# Designing a minibinder for a loop and helix of a bacterial GNAT acetyltransferase

The site on this bacterial GNAT-family acetyltransferase posed a mixed chemical problem. A binder had to satisfy exposed backbone groups along a loop, cover a partly nonpolar helix beside it, and accommodate basic side chains around both.

Target sequence: MDENPIMVRNADTEDLDVLVGLLKQLFLIEKDFNFDGEKNRRGMALMLDGCGKHRAVKVAVHNTEIVGMCTAQTRISTATGRITAVLEDLVVDADHRGRAIGKSLLHAIEQWAQQRGITHLQLLADKNNGPAMTFYKHLKWQQTDLVCLTREI

Starting 70-residue minibinder: RPFVSDELFQKAKELFKKHAKKSYSDEEIDEALDEQFEGLSDMTEEDLREVLEDPEEAEIFFDSVEKILQ

Computed backbone of the complex, before any changes:
């Protein structure tokens, strides 16, 4: 194993191509989504344009290469009277195992949220992805009884 | 087993046999555990050990392993 540390930083617009590549890896695993390079690039560019205030895009870097990412957006919850950080796009490059990169990315999002006074975080996970459920449980995420329903109009 | 020790793998196998609702061959269990650990490949060995030692986390882990076998 390489002994150089993993560093997490904010993404910038020059990272866009690499981020789209990581989304491709993610959507091979998450079956509710299909990779569409043009749509995914546009979505990621919109995320990067708003970073710092209401959005975060974190990248993990090893030996100058981006090896993982995670994103977050704020959402107002009237039920709790709080701003929630909604996390998405957590993915670690398949070639960088055993380094706790996913944990480091989530920690960076938590620090971003805390700096903004946000203490309530949420994400959607595929309940049939047992490894992801194990990972989130280990990191103290709690499952709720709510489900996500969608409809096109 | 490229990122978990043989010791941890055997520990997981013994614990899975106690968890499992059906009887499986050693080969079936080995293949399912290989797939499960591959899906958790970002986690360190110490994190995985903590998962297997916590009853609530271990239940989720082994339910996932048994789904692979179904």
């Amino acid at each position: 194993m390489d002994e150089n540390p993993i560093m997490v930083r904010n993404a910038d617009t020059e990272d866009l191509d690499v981020l789209v590549g990581l989304l491709k890896q993610l959507f091979l695993i998450e079956k509710d989504f299909n990779f569409d390079g043009e749509k995914n690039r546009r979505g990621m560019a919109l995320m990067l344009d708003g970073c710092g205030k209401h959005r975060a895009v974190k990248v993990a870097v090893h030996n100058t290469e981006i090896v993982g990412m995670c994103t977050a957006q704020t959402r107002i919850s009237t039920a709790t009277g709080r701003i929630t950080a909604v996390l998405e796009d957590l993915v670690v490059d398949a070639d960088h195992r055993g380094r706790a990169i996913g944990k480091s990315l989530l920690h960076a999002i938590e620090q971003w949220a805390q700096q903004r006074g946000i203490t309530h975080l949420q994400l959607l996970a595929d309940k049939n992805n047992g490894p992801a459920m194990t990972f989130y449980k280990h990191l103290k995420w709690q499952q709720t009884d709510l489900v996500c329903l969608t409809r096109e109009i | 087993r490229p990122f978990v020790s043989d010791e941890l793998f055997q520990k997981a196998k013994e614990l899975f046999k106690k968890h499992a609702k059906k009887s499986y061959s050693d080969e079936e269990i080995d293949e399912a555990l290989d797939e499960q650990f591959e899906g958790l490949s970002d986690m360190t060995e110490e994190d995985l050990r903590e998962v297997l030692e916590d009853p609530e986390e271990a239940e989720i882990f082994f339910d996932s392993v048994e789904k692979i076998l179904q």

Every judgment of binding here came from a computed assessment of a modelled interface, so neither structures nor outcomes were measured.

In the starting design, the binder's Ser41 and Asp42 lay along target residues Arg97 to Gly102, while binder helices 2, 3 and 4 met the target helix spanning Gly130 to His138. Each variant added one mutation to the current lead, initially this design.

## 1. Phe61Leu

Phe61Leu, in binder helix 4, came out behind the starting design in the prediction. Phenylalanine had rested against the target's Thr134, which the smaller leucine only grazed. Binder Asp42 also lost its backbone hydrogen bond with target Arg99, suggesting that the disturbance reached the loop.

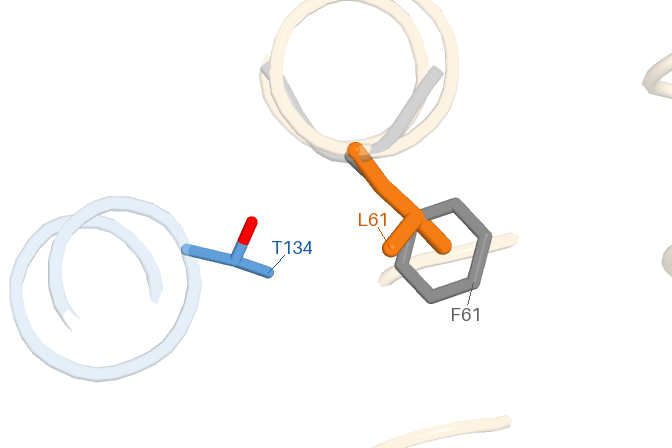
Phe61Leu beside target Thr134, with the old side chain gray, the new one orange and target residues blue. Dashes in these pictures mark polar contacts in a single prediction; some don't hold up in repeat predictions, and the text doesn't count them.

## 2. Ile60Tyr

Ile60Tyr, also in helix 4, reduced predicted binding. Tyrosine kept isoleucine's contacts with target Met133, Thr134 and Lys137, but binder Val51 left Thr134 and binder Asp42 lost part of its hold on the target loop. The bulkier ring may have shifted the binder's seating.

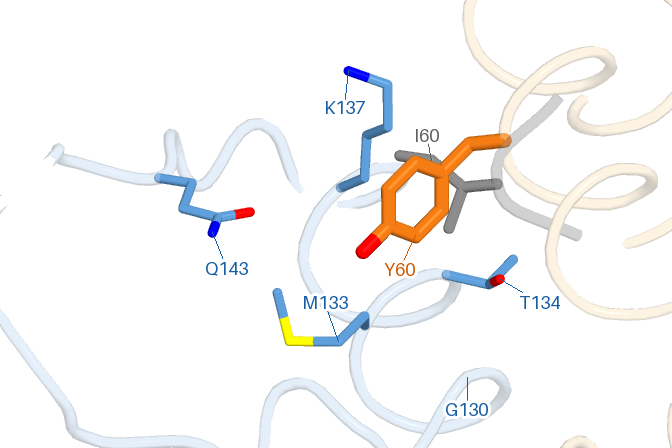
Ile60Tyr with target Met133, Thr134 and Lys137.

## 3. Glu56Ile

Glu56Ile made the design far less likely to bind, by the model. The helix 4 glutamate had formed a salt bridge with the target's Lys137, which a nonpolar side chain cannot replace. The variant could not be placed reliably on the target, so its contacts were unknown.

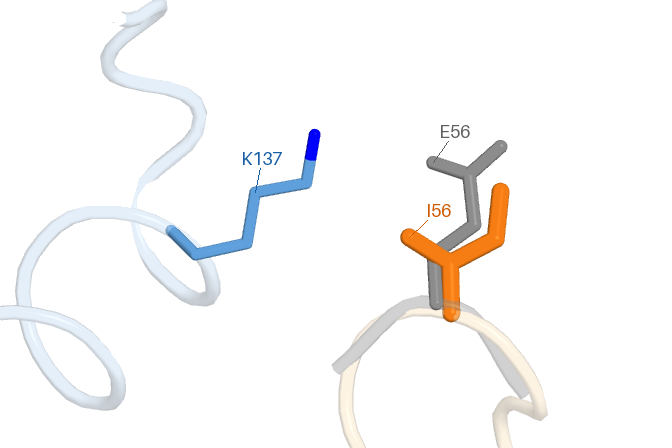
Glu56Ile and target Lys137.

## 4. Ser41Asn

With Ser41Asn, in the binder loop after helix 2, predicted binding fell. Both residues touched target Arg97 and made a backbone hydrogen bond with target Gly98. However, the binder's neighboring Asp42 lost its contacts with target Val92 and Arg99, perhaps because asparagine altered the loop's shape.

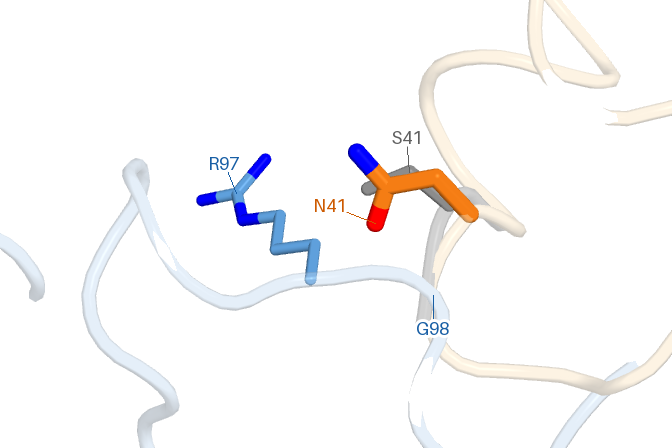
Ser41Asn alongside target Arg97 and Gly98.

## 5. Glu56Trp

Glu56Trp finished far behind the current lead in the prediction. Helix 4 again gave up its salt bridge to target Lys137, and no dependable bound arrangement emerged. Similar results from an aromatic and an aliphatic replacement pointed to the missing charge as the cause.

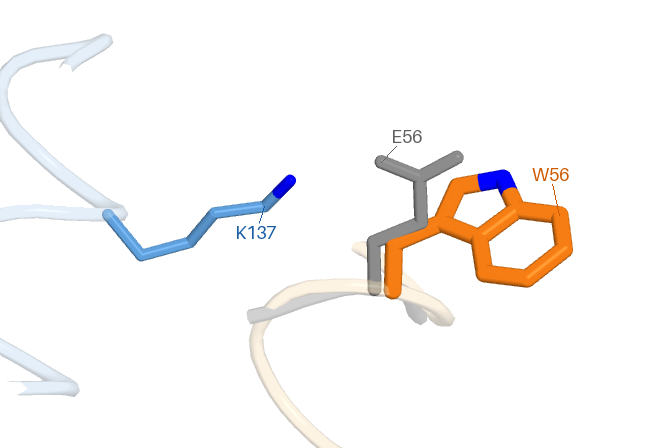
Glu56Trp and target Lys137.

## 6. Leu40Ile

Leu40Ile, at the end of binder helix 2, lowered predicted binding. Isoleucine still covered target Pro131 and Thr134, but binder Phe3 left target Arg97, and binder Asp42 lost its bond to target Arg99. Branching closer to the backbone may have nudged the adjoining loop.

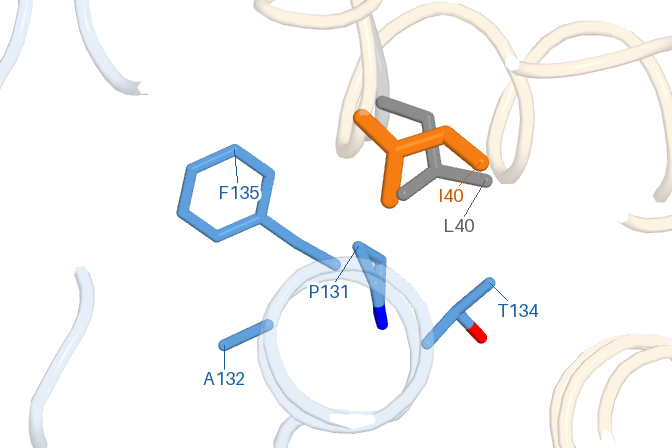
Leu40Ile with target Pro131, Ala132, Thr134 and Phe135.

## 7. Ile60Phe

Ile60Phe left the design less likely to bind, by the model. Like tyrosine, phenylalanine retained the helix 4 contacts with target Met133, Thr134 and Lys137, while binder Val51 lost Thr134 and binder Asp42 lost its bond to target Arg99. The shared pattern implicated ring bulk more than tyrosine's hydroxyl.

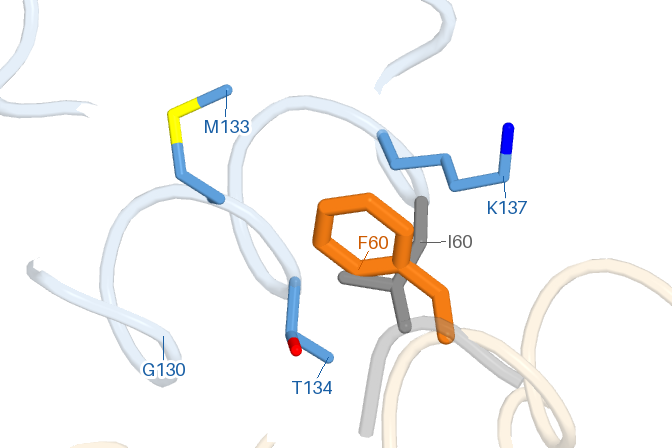
Ile60Phe with target Gly130, Met133, Thr134 and Lys137.

## 8. Ile68Met

Ile68Met, late in helix 4, improved predicted binding, and this variant became the current lead. Isoleucine had made no consistent target contact, whereas methionine just reached the target's Pro131. Its longer, flexible chain may have suited the interface edge, although so light a touch hardly explained the gain. Binder Ile60 meanwhile lost contact with target Thr134.

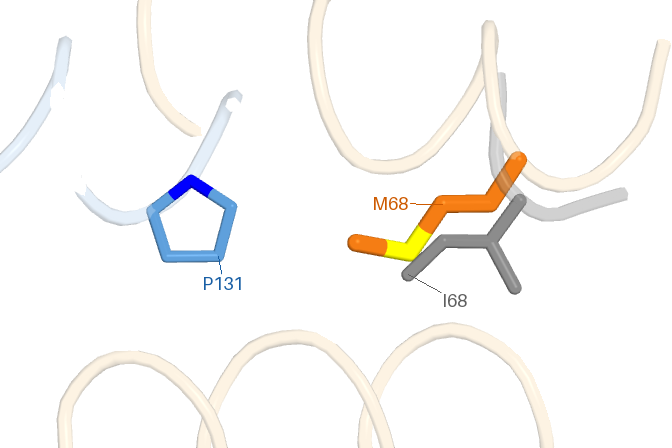
Ile68Met near target Pro131.

## 9. Glu50Leu

Glu50Leu, in helix 3, sharply reduced predicted binding relative to the new lead. Leucine lay against target His138 as glutamate had, but binder Val51 lost target Thr134, and binder Asp42 lost target Val92 and Arg99. A polar or acidic group probably suited the histidine's surroundings better than a hydrocarbon.

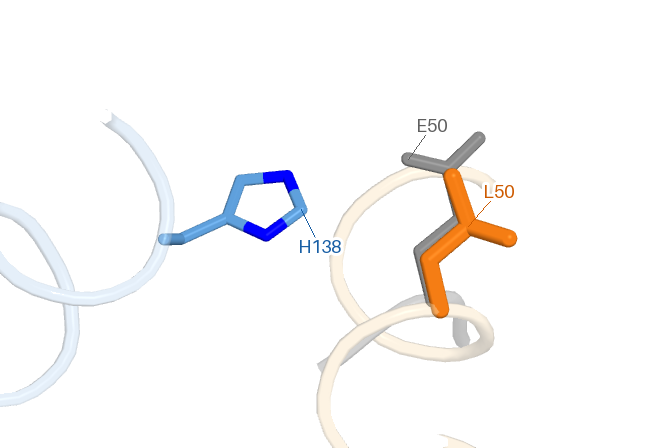
Glu50Leu beside target His138.

## 10. Gln36Met

Gln36Met, in helix 2, came out ahead in the prediction and joined Ile68Met in the current lead. Glutamine had only skimmed target Gly130, Pro131 and Thr134. Methionine settled against Gly130 and Pro131, plausibly because a flexible nonpolar chain matched the proline ring. Binder Asp47 also gained a hydrogen bond to target His138.

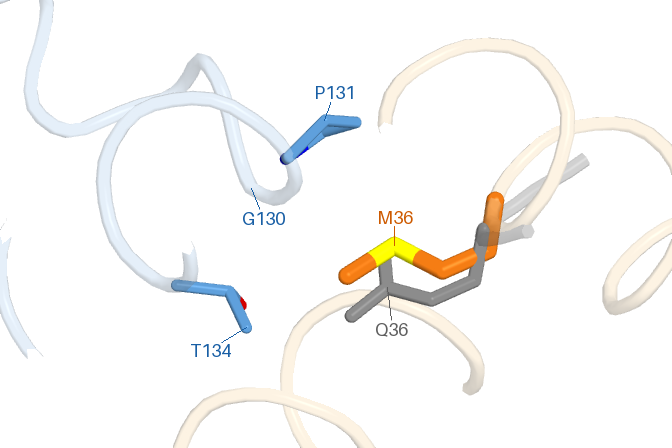
Gln36Met with target Gly130, Pro131 and Thr134.

## 11. Glu57Gln

Glu57Gln left predicted binding essentially unchanged and was not carried forward. At this helix 4 position, both side chains lay against target His138 and hydrogen-bonded to it. The interaction apparently did not require a negative charge.

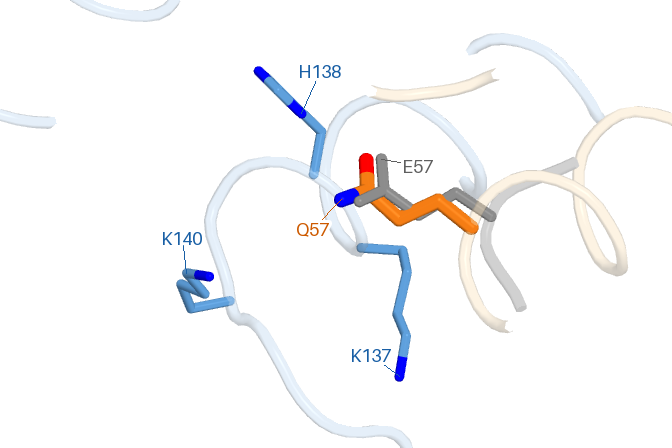
Glu57Gln with target Lys137, His138 and Lys140.

## 12. Met36Tyr

Met36Tyr put the design far behind in the prediction. Tyrosine kept helix 2 against target Gly130 and Pro131 and added hydrogen bonds to the Gly130 backbone and target Thr134. Yet binder Glu38 lost its salt bridge to target Arg97, and binder Asp42 lost its bond to target Arg99 and its packing against target Ile101. Accommodating the ring may have cost more than the new bonds returned.

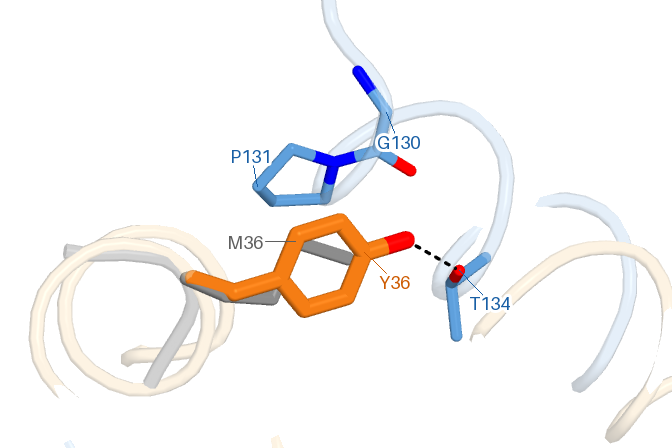
Met36Tyr with target Gly130, Pro131 and Thr134.

## 13. Asp42Ala

Asp42Ala, in the binder loop, greatly reduced predicted binding. Aspartate had nestled against target Val92, Ala100 and Ile101, its side chain hydrogen-bonding to the backbone of Ala100, Ile101 and Gly102. Alanine kept only a backbone bond with target Arg99. A carboxylate suits the free NH groups at the start of a helix, so its removal probably cost the binder an anchor.

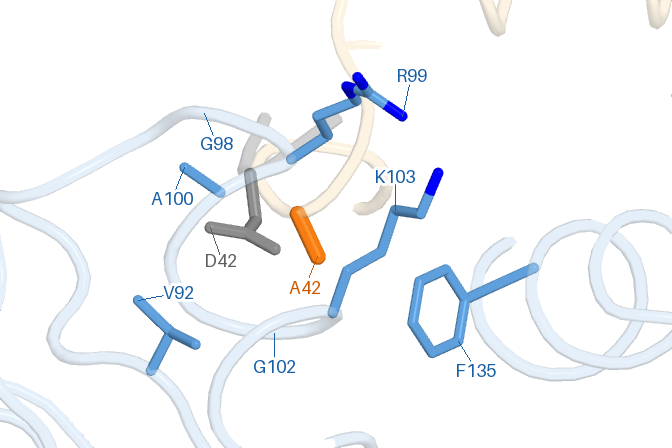
Asp42Ala with target Val92, Arg99, Ala100 and Gly102.

## 14. Met36Asn

With Met36Asn, the design was much less likely to bind, by the model. Methionine had covered target Gly130 and Pro131, but the shorter, polar asparagine scarcely reached Pro131 from helix 2. New contacts from binder Leu40 and Ile60 to the target helix evidently did not compensate.

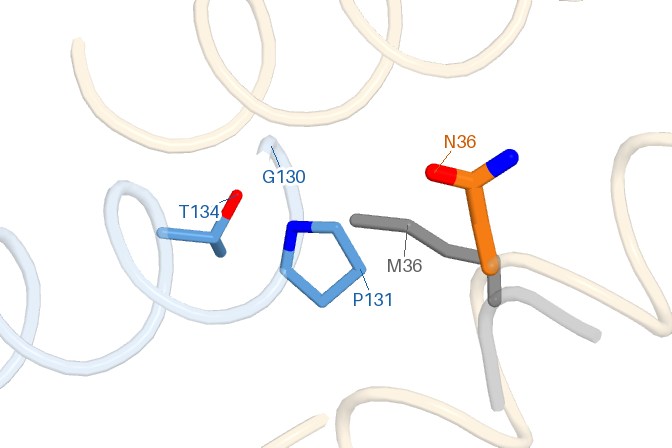
Met36Asn with target Gly130, Pro131 and Thr134.

## 15. Gly39Tyr

Gly39Tyr, in helix 2, caused a large drop in predicted binding. Tyrosine pressed against target Pro131, which glycine had only brushed. However, the binder's Met36, Glu38 and Asp42 lost contacts with the target's Gly130, Arg97 and Val92, respectively, suggesting that the ring acted as a wedge.

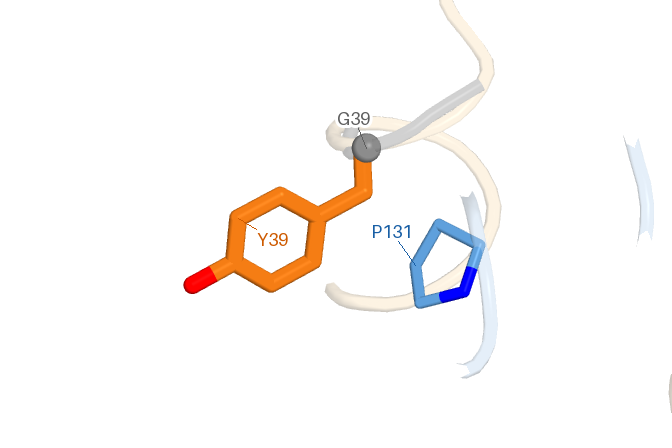
Gly39Tyr beside target Pro131.

## 16. Asp42Val

Asp42Val fell far behind the current lead in the prediction. Valine made nonpolar contacts with target Val92 and Phe135 but retained none of the loop aspartate's hydrogen bonds. Together with the alanine variant, this argued that packing could not replace the carboxylate.

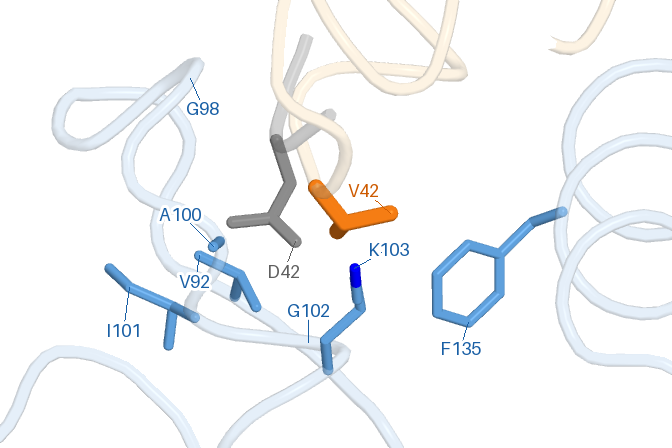
Asp42Val with target Val92, Ala100, Ile101, Gly102 and Phe135.

## 17. Phe3Tyr

Phe3Tyr, in the binder's N-terminal loop, improved predicted binding and was added to the current lead. Tyrosine touched target Arg97 more lightly than phenylalanine had. Binder Glu38 also lost its salt bridge to Arg97, and binder Asp47 its hydrogen bond to target His138. These contacts did not explain the improvement.

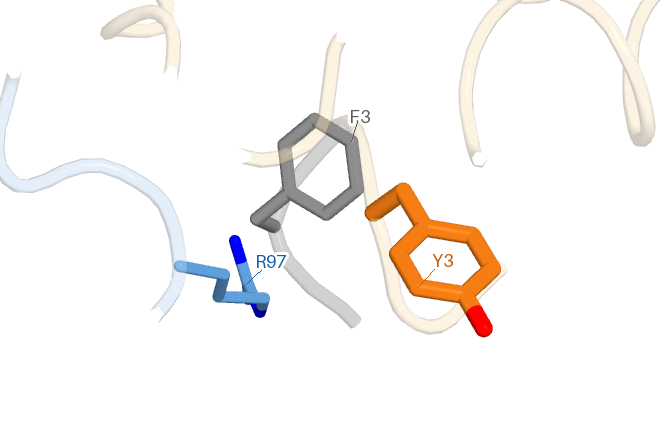
Phe3Tyr near target Arg97, with the old binder superimposed on the new pose.

## 18. Glu56Ile

Glu56Ile, now made in the updated lead, reduced predicted binding, though less severely than before. Isoleucine made only glancing contact with target Lys137 in place of the salt bridge, and its helix 4 neighbor Ile60 left target Met133. The result again suggested that the charge pair mattered.

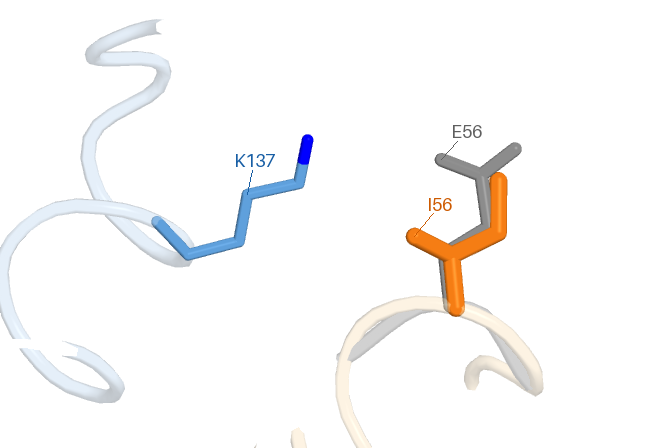
Glu56Ile beside target Lys137.

## 19. Phe61Ala

Phe61Ala came out behind in the prediction. Alanine still contacted target Thr134, but binder Met36 left target Gly130 and Pro131, and binder Asp42 lost a hydrogen bond to target Ala100. As with leucine, the effects spread beyond helix 4, so the phenyl ring may have braced the binding surface.

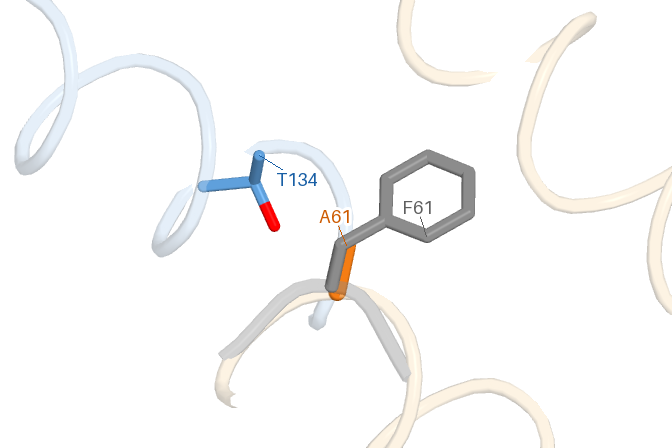
Phe61Ala beside target Thr134.

## The final design and the target's preferences

The best design combined Phe3Tyr, Gln36Met and Ile68Met. It came out far ahead of the starting design in the prediction, with a confidently modelled interface.

Final sequence: RPYVSDELFQKAKELFKKHAKKSYSDEEIDEALDEMFEGLSDMTEEDLREVLEDPEEAEIFFDSVEKMLQ

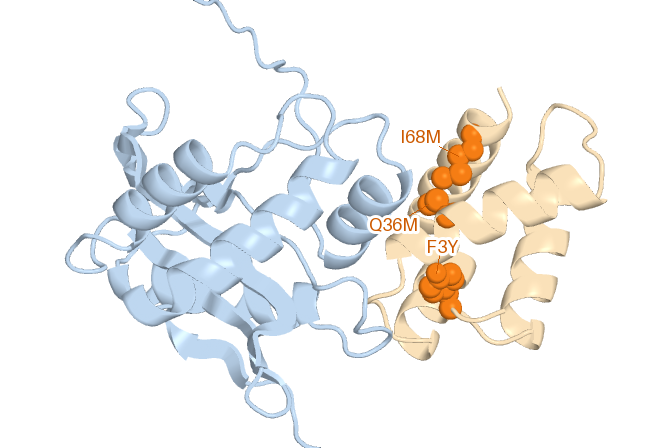
The whole final complex, with the target pale blue, the binder pale orange and side chains that differ from the start as orange spheres.

The predictions favored an aspartate at binder position 42, hydrogen-bonded to the target backbone from Ala100 to Gly102, with the binder's Leu40 and Ser41 preserved just before it. They also favored a glutamate at binder position 56 to pair with target Lys137. Beside target His138, glutamate was strongly preferred to leucine at binder position 50, while position 57 accepted either glutamate or glutamine. Binder Met43, Asp47 and Val51 also met that histidine, and Asp47 formed a salt bridge with target Lys103, but these positions were never varied.

Along the target helix, the predictions favored flexible, nonpolar methionines at binder positions 36 and 68, isoleucine at 60 and phenylalanine at 61. Tyrosine was preferred at binder position 3, for reasons that remained unclear. The changes to avoid, by the model, were nonpolar replacements for the acids at binder positions 42, 50 and 56, a short polar residue at 36, smaller side chains at 61, and aromatic rings at 36, 39 or 60, which kept or added local contacts while others were lost along the target loop.